A phenylalanine on one helix of the target offered a greasy foothold in a site otherwise rich in charged side chains. The target was the plant transcription elongation factor SPT4 homolog 1, and the binder was a nanobody, numbered here sequentially along its chain. The structures and outcomes that follow were computed, not measured, and remain unverified predictions.

Target sequence: MGEAPAQIPTSFGHELRACLRCRLVKTYDQFRDSGCENCPFFKIEDDHERIVDVTTPNFNGIISMMDPRRSWAARWLRIGKFAPGCYTLAVSEALPEEMQFICQQARVQYVPPKRI

Starting nanobody: QVQLVESGGGLVQAGGSLRLACIASGRTDSIKTMAWFRQAPGKEREFVAAIYWRSGTTYYGESVKGRFTISRDNAKNTVYLQMNRLKPEDTAVYFCAARLPSKNSYGGTTSFEFWGQGTQVTVSS

Computed backbone of the complex, before any changes:
């Protein structure tokens, strides 16, 4: 059957946010209700302060990725191991340093954005 | 703008406990996160624990999880580190640090910008 997809944004007229680690795109409410499917270790459910620390409204481009394990685009975007879902092409902010340490503790990769 | 002063370090025997304090002053209303780091001689600085200023949510380094507790007293602008079941490997200078919110879309502040002078903790066997 394939892996369970992440939630898909329920509205594109509301504030969308992208996860700063995995670039998953969902609404604020979806992050509040269910967190980030790829980053459960952030534990952001119902925590406004942490949602705004680990997600951003400042992202560029959205792509729907329904089979990321077999997609060349997914490998280029470094999302090939993430759940199917909507992803941004780029984010412009880095994770806060404490959340980068949390990624290290969870033994997951974090690649900060390039500064331009 | 933000000054941090640590206290409570000292010499303690293995298995003992110690409580560090970090008093923040200046523009403390802008602090997002407070943290403790430590550095032993000849080693890289190591993350110990962090606390979100408003919510009180905490995070711990793997080497101290279950033994150390970070906490905060909102009225005193003070962050504490309760260190239990201390080991000789915990011997280090302990630093308090503060992170402020990001200021822009790119290259905003995501690092701990303000640091205390450090307090020595020595754990003898």
């Amino acid at each position: 059957m394939g892996e369970a997809p992440a939630q898909i944004p329920t509205s594109f007229g509301h504030e969308l946010r992208a996860c700063l680690r995995c670039r998953l795109v969902k609404t604020y409410d979806q992050f509040r209700d269910s967190g980030c499917e790829n980053c459960p270790f952030f534990k952001i459910e119902d925590d406004h302060e942490r949602i705004v620390d680990v997600t951003t409204p400042n992202f560029n481009g959205i792509i729907s990725m329904m089979d990321p394990r077999r997609s060349w685009a997914a490998r280029w975007l470094r999302i090939g191991k993430f759940a199917p879902g909507c992803y941004t092409l780029a984010v412009s902010e880095a994770l806060p340093e404490e959340m980068q340490f949390i990624c290290q503790q969870a033994r997951v990769q974090y690649v900060p954005p390039k500064r331009i | 703008q933000v000054q941090l002063v640590e206290s409570g370090g000292g010499l303690v025997q293995a298995g003992g406990s110690l409580r560090l304090a970090c008093i923040a002053s200046g523009r403390t209303d802008s602090i997002k996160t407070m943290a403790w780091f430590r550095q032993a001689p000849g080693k890289e600085r190591e993350f110990v624990a962090a606390i979100y200023w408003r919510s009180g949510t905490t995070y711990y380094g793997e080497s101290v999880k279950g033994r150390f507790t970070i906490s905060r007293d909102n009225a005193k602008n003070t962050v504490y580190l309760q260190m239990n079941r201390l080991k000789p490997e915990d011997t280090a200078v302990y630093f308090c640090a503060a992170r402020l919110p990001s200021k822009n879309s790119y290259g905003g502040t995501t690092s701990f910008e303000f640091w205390g002078q450090g307090t020595q903790v020595t754990v003898s066997s």

That foothold, the target's Phe101, lay against Phe37 and Phe47 of the nanobody framework. The binder's CDR1 and CDR2 loops met the target helix carrying Glu49, Arg50 and Asp53, while CDR3 ran along the target from Ala94 to Glu98. Each trial mutated the best design so far, called the reference, and was compared with it.

Trial 1 changed serine 55 to histidine in CDR2 and arginine 99 to tryptophan in CDR3, and the variant was predicted to bind far less strongly than the reference. Ser55 had hydrogen-bonded to the target's Glu49, and Arg99 had formed salt bridges with its Asp53 and Glu98. The variant found no reliable placement. A bulky, neutral ring probably suited those carboxylates poorly, although the histidine may also have contributed.

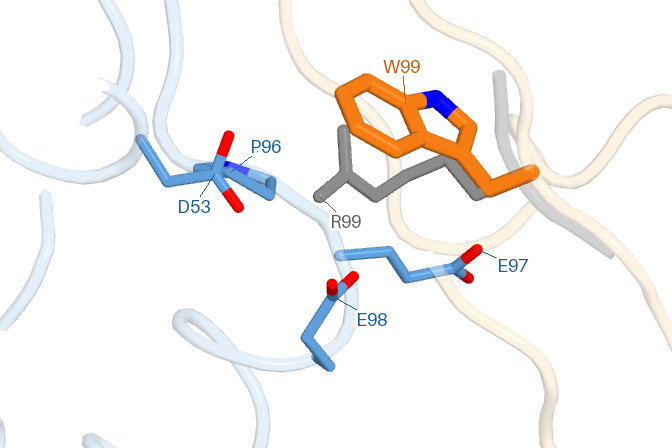
Arginine 99 to tryptophan is laid onto the earlier pose near Asp53 and Glu98, with the old side chain gray, the new one orange and target residues blue. Only one of the repeated predictions is pictured each time, with dashes for its possible hydrogen bonds; the text goes by what most predictions agree on, which may be fewer bonds.

When trial 2 introduced threonine 33 to tyrosine, tyrosine 59 to leucine, tyrosine 106 to aspartate and threonine 110 to arginine, the modelled complex was much weaker. In CDR1, Thr33 had hydrogen-bonded to the target's Glu98. Tyr59 had done likewise with the target's Arg50 and Phe42 backbone while resting on Met99 and Ile102, a double role that leucine cannot fill. With no dependable pose, the cause stayed uncertain.

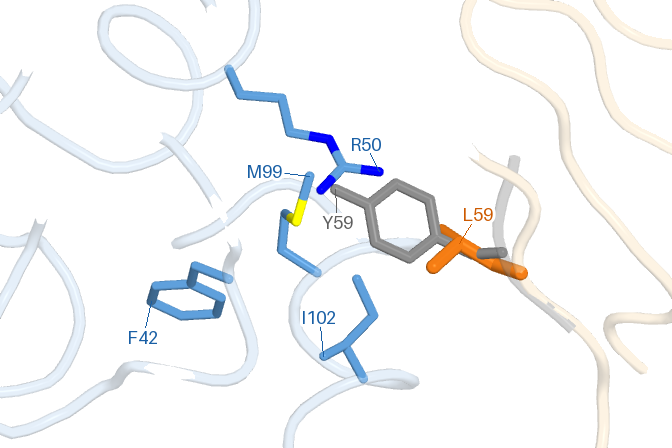
Tyrosine 59 to leucine is shown with the target's Phe42, Arg50, Met99 and Ile102.

Trial 3 combined threonine 57 to valine, tyrosine 59 to lysine, tyrosine 106 to arginine and phenylalanine 112 to tyrosine, which the model suggested left affinity far lower. The binder's Thr57 and Tyr59 had both leaned on the target's Arg50, and Phe112 on its Glu97 and Glu98. No convincing complex emerged, perhaps partly because lysine could not replace the aromatic packing at 59.

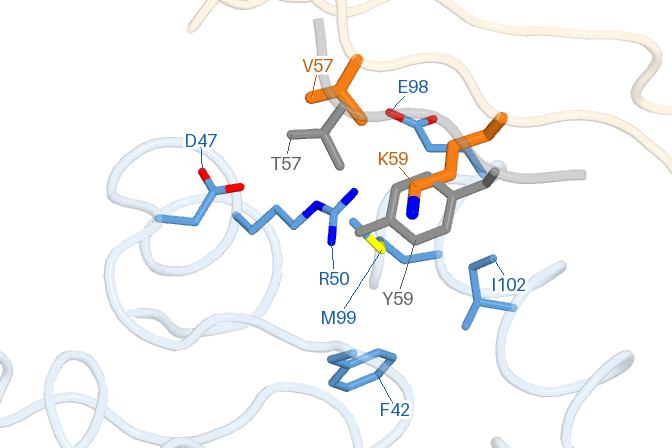
Tyrosine 59 to lysine and threonine 57 to valine appear near the target's Phe42, Arg50 and Ile102.

In trial 4, the binder bearing threonine 58 to aspartate, asparagine 104 to arginine, threonine 110 to phenylalanine and serine 111 to arginine was predicted to stick better than the reference. Arg111 lay against the target's Glu97, which serine had only grazed, plausibly a good match of charges. Phe110 kept the backbone hydrogen bond to Glu97 but gave up contact with the target's Leu95. Asp58 brushed the target's Lys43, and Arg104 had no lasting partner. The binder's Phe47 and Tyr59 also gained packing on Ile102 and Lys43, respectively. All four mutations were carried forward, with the credit undivided.

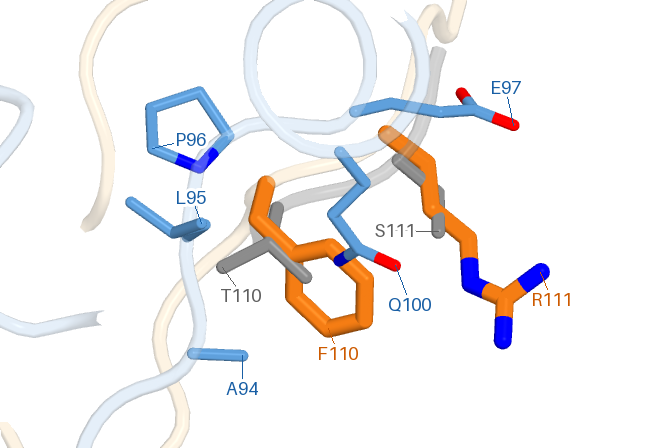
Threonine 110 to phenylalanine and serine 111 to arginine are shown along the target's Ala94 to Glu97.

Following leucine 100 to valine and tyrosine 106 to methionine in trial 5, the computed complex was more stable. Neither new CDR3 side chain touched the target consistently, and Tyr106's packing on the target's Ser92 was lost, so the contacts did not explain the gain. This variant became the reference.

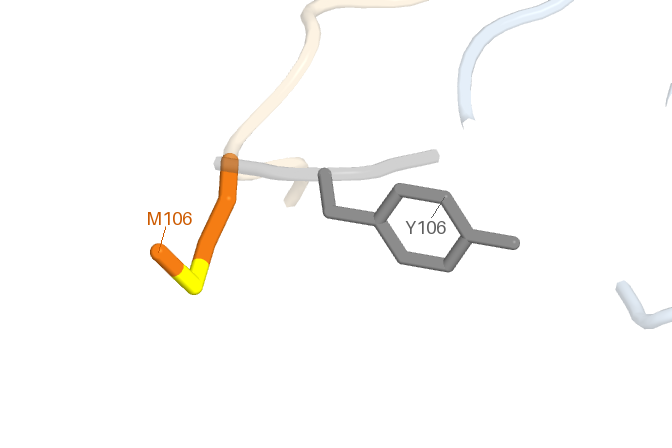
Tyrosine 106 to methionine is shown with the old binder laid onto the new pose and no target residue close enough to draw.

Trial 6 assessed lysine 32 to arginine with phenylalanine 110 to leucine, and the variant was predicted to bind more strongly than the reference. In CDR1, Lys32 had formed a salt bridge with the target's Asp53, whereas arginine, with its broader charged group, bridged to Glu49 as well. Leu110 rested on the target's Pro96 instead of Ala94 and kept the backbone bond. Elsewhere, the binder's Arg54 gained a salt bridge to Glu49 as Tyr52 lost touch with it, and Thr57 and Tyr59 gained packing on the target's Lys43 and Phe42, respectively. Better charge pairing may have helped, but neither mutation was tested alone. Both were kept.

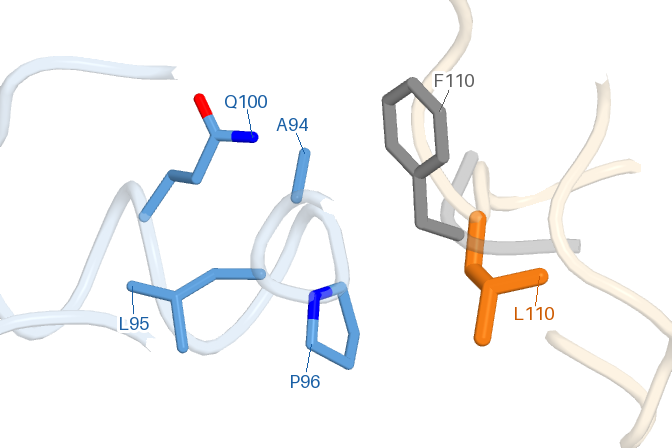
Phenylalanine 110 to leucine is shown beside the target's Ala94, Leu95 and Pro96.

With threonine 57 to arginine, glycine 107 to isoleucine, arginine 111 to glycine and phenylalanine 112 to tyrosine in trial 7, the predicted complex was much weaker. Thr57 had fitted against the target's Lys43 and Arg50, hydrogen-bonding to the latter, so arginine there risked crowding and repulsion. Glycine at 111 also removed a side chain that had covered the target's Glu97. The variant had no settled pose.

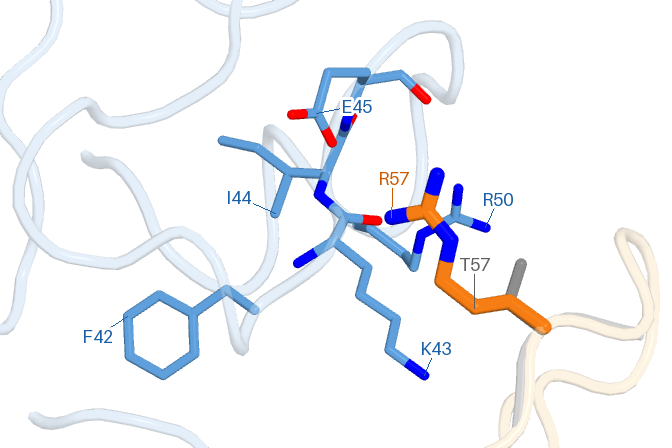
Threonine 57 to arginine is laid onto the earlier pose near the target's Lys43 and Arg50.

For tyrosine 59 to asparagine and arginine 104 to tyrosine in trial 8, the model suggested far lower affinity. Tyr59 had spanned the target's Phe42, Lys43, Met99 and Ile102, but the small asparagine kept only Ile102. In the current reference, Arg104 had reached the target, forming a salt bridge with Glu93 and hydrogen bonds to the Asp53 and Ala94 backbones, and tyrosine kept none of this. The binder shifted, and either loss could have been responsible.

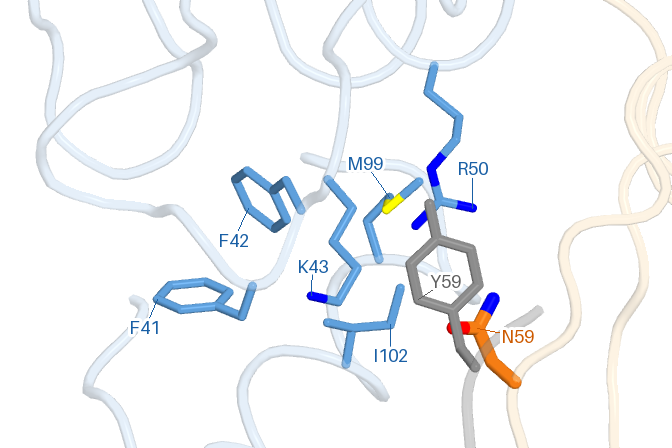
Tyrosine 59 to asparagine is shown among the target's Phe42, Lys43, Met99 and Ile102.

The trial 9 binder, bearing arginine 54 to glutamate and glycine 107 to aspartate, was expected to stick far worse than the reference. Glu54 still touched the target's Glu49, but like charges now met where a salt bridge had been, a likely penalty. Asp107 skimmed the target's Ala94, where glycine had skimmed Arg115, and the binder's Tyr59 lost its packing on Phe42.

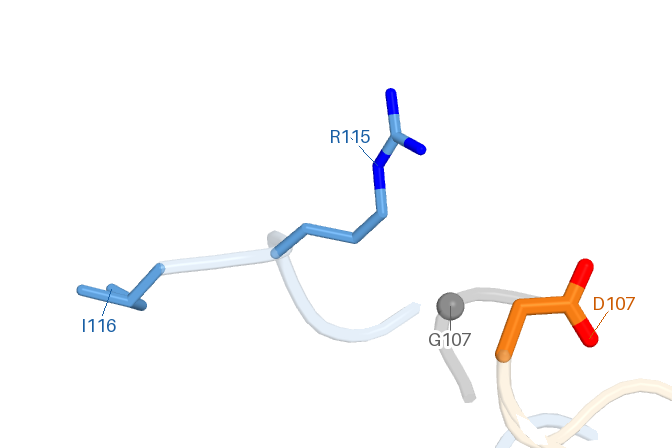
Glycine 107 to aspartate is shown near the target's Arg115 and Ile116.

After threonine 33 to histidine, threonine 57 to aspartate, tyrosine 59 to glutamate and glycine 107 to glutamine in trial 10, the modelled complex was far less stable. Acids at 57 and 59 might seem to suit the target's Lys43 and Arg50, yet no reliable pose formed. Charge perhaps could not compensate for losing Tyr59's ring, or Thr33's hydrogen bond to the target's Glu98.

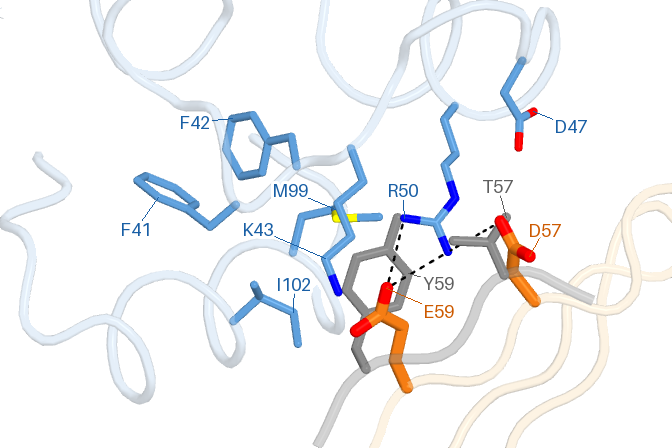
Tyrosine 59 to glutamate and threonine 57 to aspartate appear with the target's Phe42, Lys43 and Arg50.

Trial 11 assessed arginine 99 to lysine with threonine 109 to isoleucine, and predicted binding fell far below that of the reference. Lysine kept the charge but lacked the forked tip with which Arg99 had joined the target's Asp53 and Glu98. Isoleucine could not reproduce Thr109's hydrogen bond to the target's Gln100. Either might explain why the variant could not be placed with confidence.

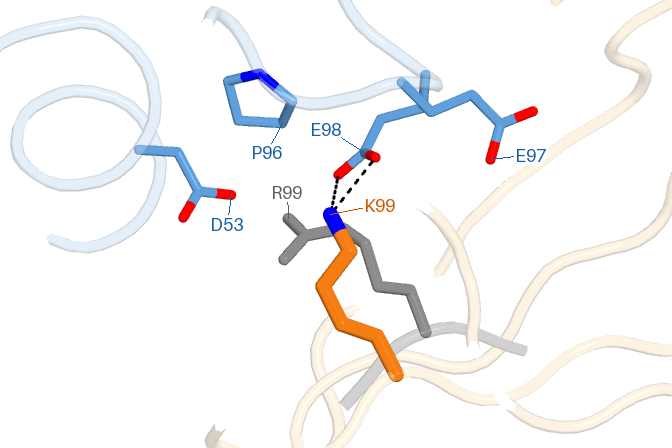
Arginine 99 to lysine is shown with the target's Asp53, Pro96 and Glu98.

When trial 12 brought in arginine 32 to asparagine, threonine 57 to glutamate, tyrosine 59 to glutamine and threonine 109 to asparagine, the computed complex was much weaker. Asparagine had no charge to replace Arg32's salt bridges to the target's Glu49 and Asp53, and glutamine had no ring to lay on its Met99 and Ile102. Without a trustworthy pose, these remained only plausible causes.

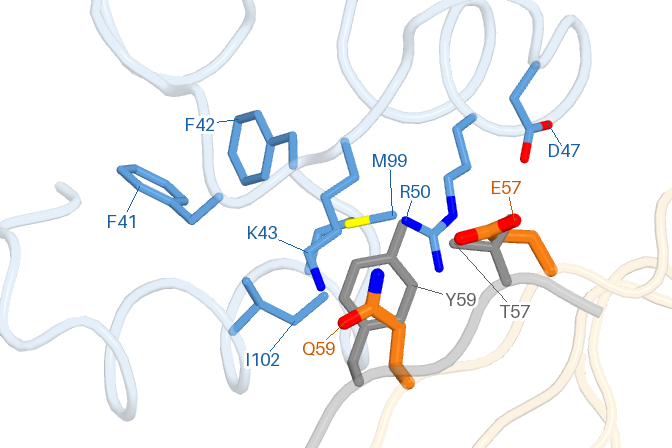
Tyrosine 59 to glutamine and threonine 57 to glutamate appear near the target's Phe42, Lys43 and Arg50.

In trial 13, arginine 32 to threonine, threonine 57 to methionine, arginine 104 to glutamine and glycine 107 to leucine left modelled affinity far lower. The binder gave up charges that had paired with the target's Glu49, Asp53 and Glu93, along with the hydroxyl that had engaged its Arg50. Together these losses may explain why no clear arrangement emerged.

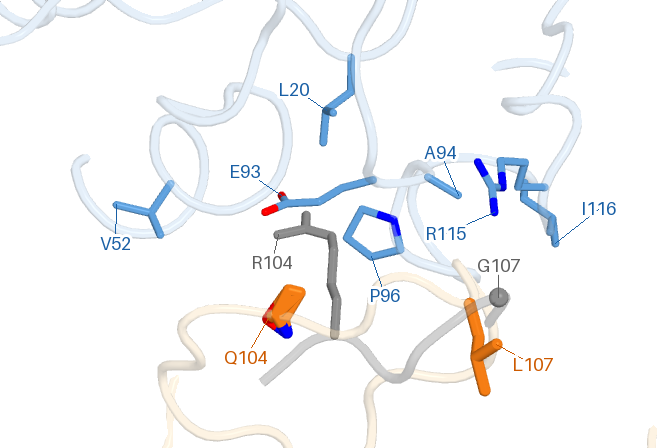
Arginine 104 to glutamine and glycine 107 to leucine are shown near the target's Glu93, Ala94 and Arg115.

The trial 14 binder carried arginine 32 to tyrosine, tyrosine 52 to leucine, glycine 108 to glutamate and phenylalanine 112 to leucine, and was predicted to stick far worse than the reference. In CDR2, Tyr52 had lain on the target's Arg50 and Met99 and hydrogen-bonded to Asp53. Losing both its hydroxyl and Arg32's charge probably left Asp53 poorly partnered, though the pose was too uncertain to tell.

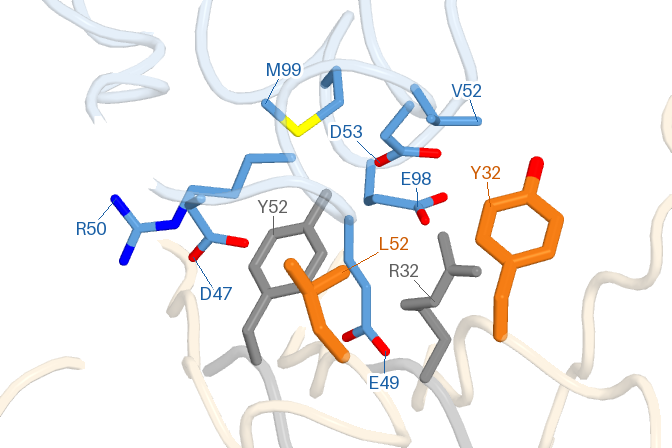
Tyrosine 52 to leucine and arginine 32 to tyrosine appear with the target's Glu49, Arg50, Asp53 and Met99.

Following threonine 57 to valine, arginine 99 to phenylalanine, glycine 107 to asparagine and leucine 110 to histidine in trial 15, the predicted complex was far less stable. Phe99 merely grazed the target's Asp53, with Arg99's salt bridges gone. Val57 still leaned on the target's Arg50 but lost the hydrogen bond and the contact with Lys43. His110 preserved leucine's contacts and Asn107 touched only lightly, so positions 99 and 57 were the likelier causes.

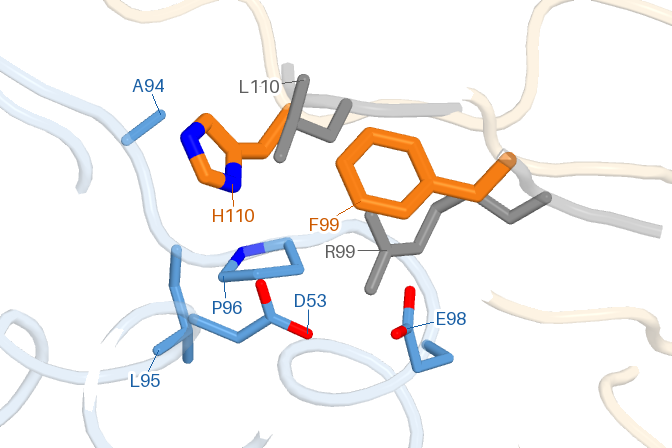
Leucine 110 to histidine and arginine 99 to phenylalanine are shown with the target's Asp53, Pro96 and Glu98.

Trial 16 assessed arginine 54 to isoleucine with serine 55 to arginine, and the variant was predicted to bind far less strongly than the reference. Ile54 touched the target's Glu49 but could not form a salt bridge. Arg55 exchanged serine's hydrogen bond to the target's Arg50 for one to the Asp46 backbone. The binder's Tyr59 gained a bond to Arg50, but Thr57 and Asp58 let go of the target's Lys43, suggesting that CDR2 sat less snugly.

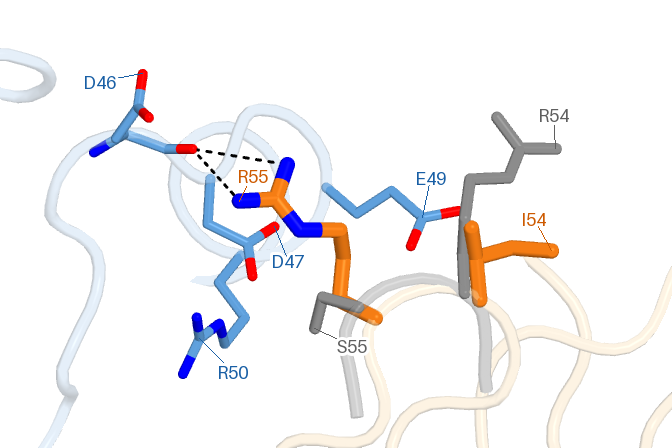
Serine 55 to arginine and arginine 54 to isoleucine appear near the target's Asp46, Glu49 and Arg50.

The best design overall was that of trial 6, with a confidently modelled interface and far stronger predicted binding than the start. It carried Arg32, Asp58, Val100, Arg104, Met106, Leu110 and Arg111.

Final nanobody: QVQLVESGGGLVQAGGSLRLACIASGRTDSIRTMAWFRQAPGKEREFVAAIYWRSGTDYYGESVKGRFTISRDNAKNTVYLQMNRLKPEDTAVYFCAARVPSKRSMGGTLRFEFWGQGTQVTVSS

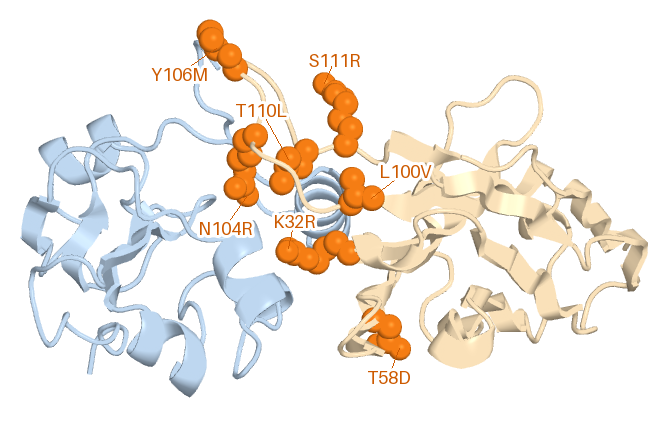
The final complex is shown with the target pale blue, the binder pale orange and side chains that differ from the start as orange spheres.

Because mutations always came in groups, the lessons for single positions were inferences. The predictions favored binder arginines facing the target's acids: 32 and 54 at Glu49, 32 and 99 at Asp53, 99 at Glu98, 104 at Glu93 and 111 at Glu97. They favored tyrosines at binder positions 52 and 59, combining hydrogen bonds with packing around the target's Met99, and small hydroxyl side chains at 33, 55, 57 and 109. The binder's Phe112 lay on Glu97 and Glu98, while its Phe37 and Phe47, never varied, covered Phe101. Position 110 bonded through its backbone and accepted several side chains, with leucine in the best design. The predictions argued against replacing Arg99, even with lysine, removing the ring at 59, enlarging or charging 57, or setting an acid opposite the target's Glu49.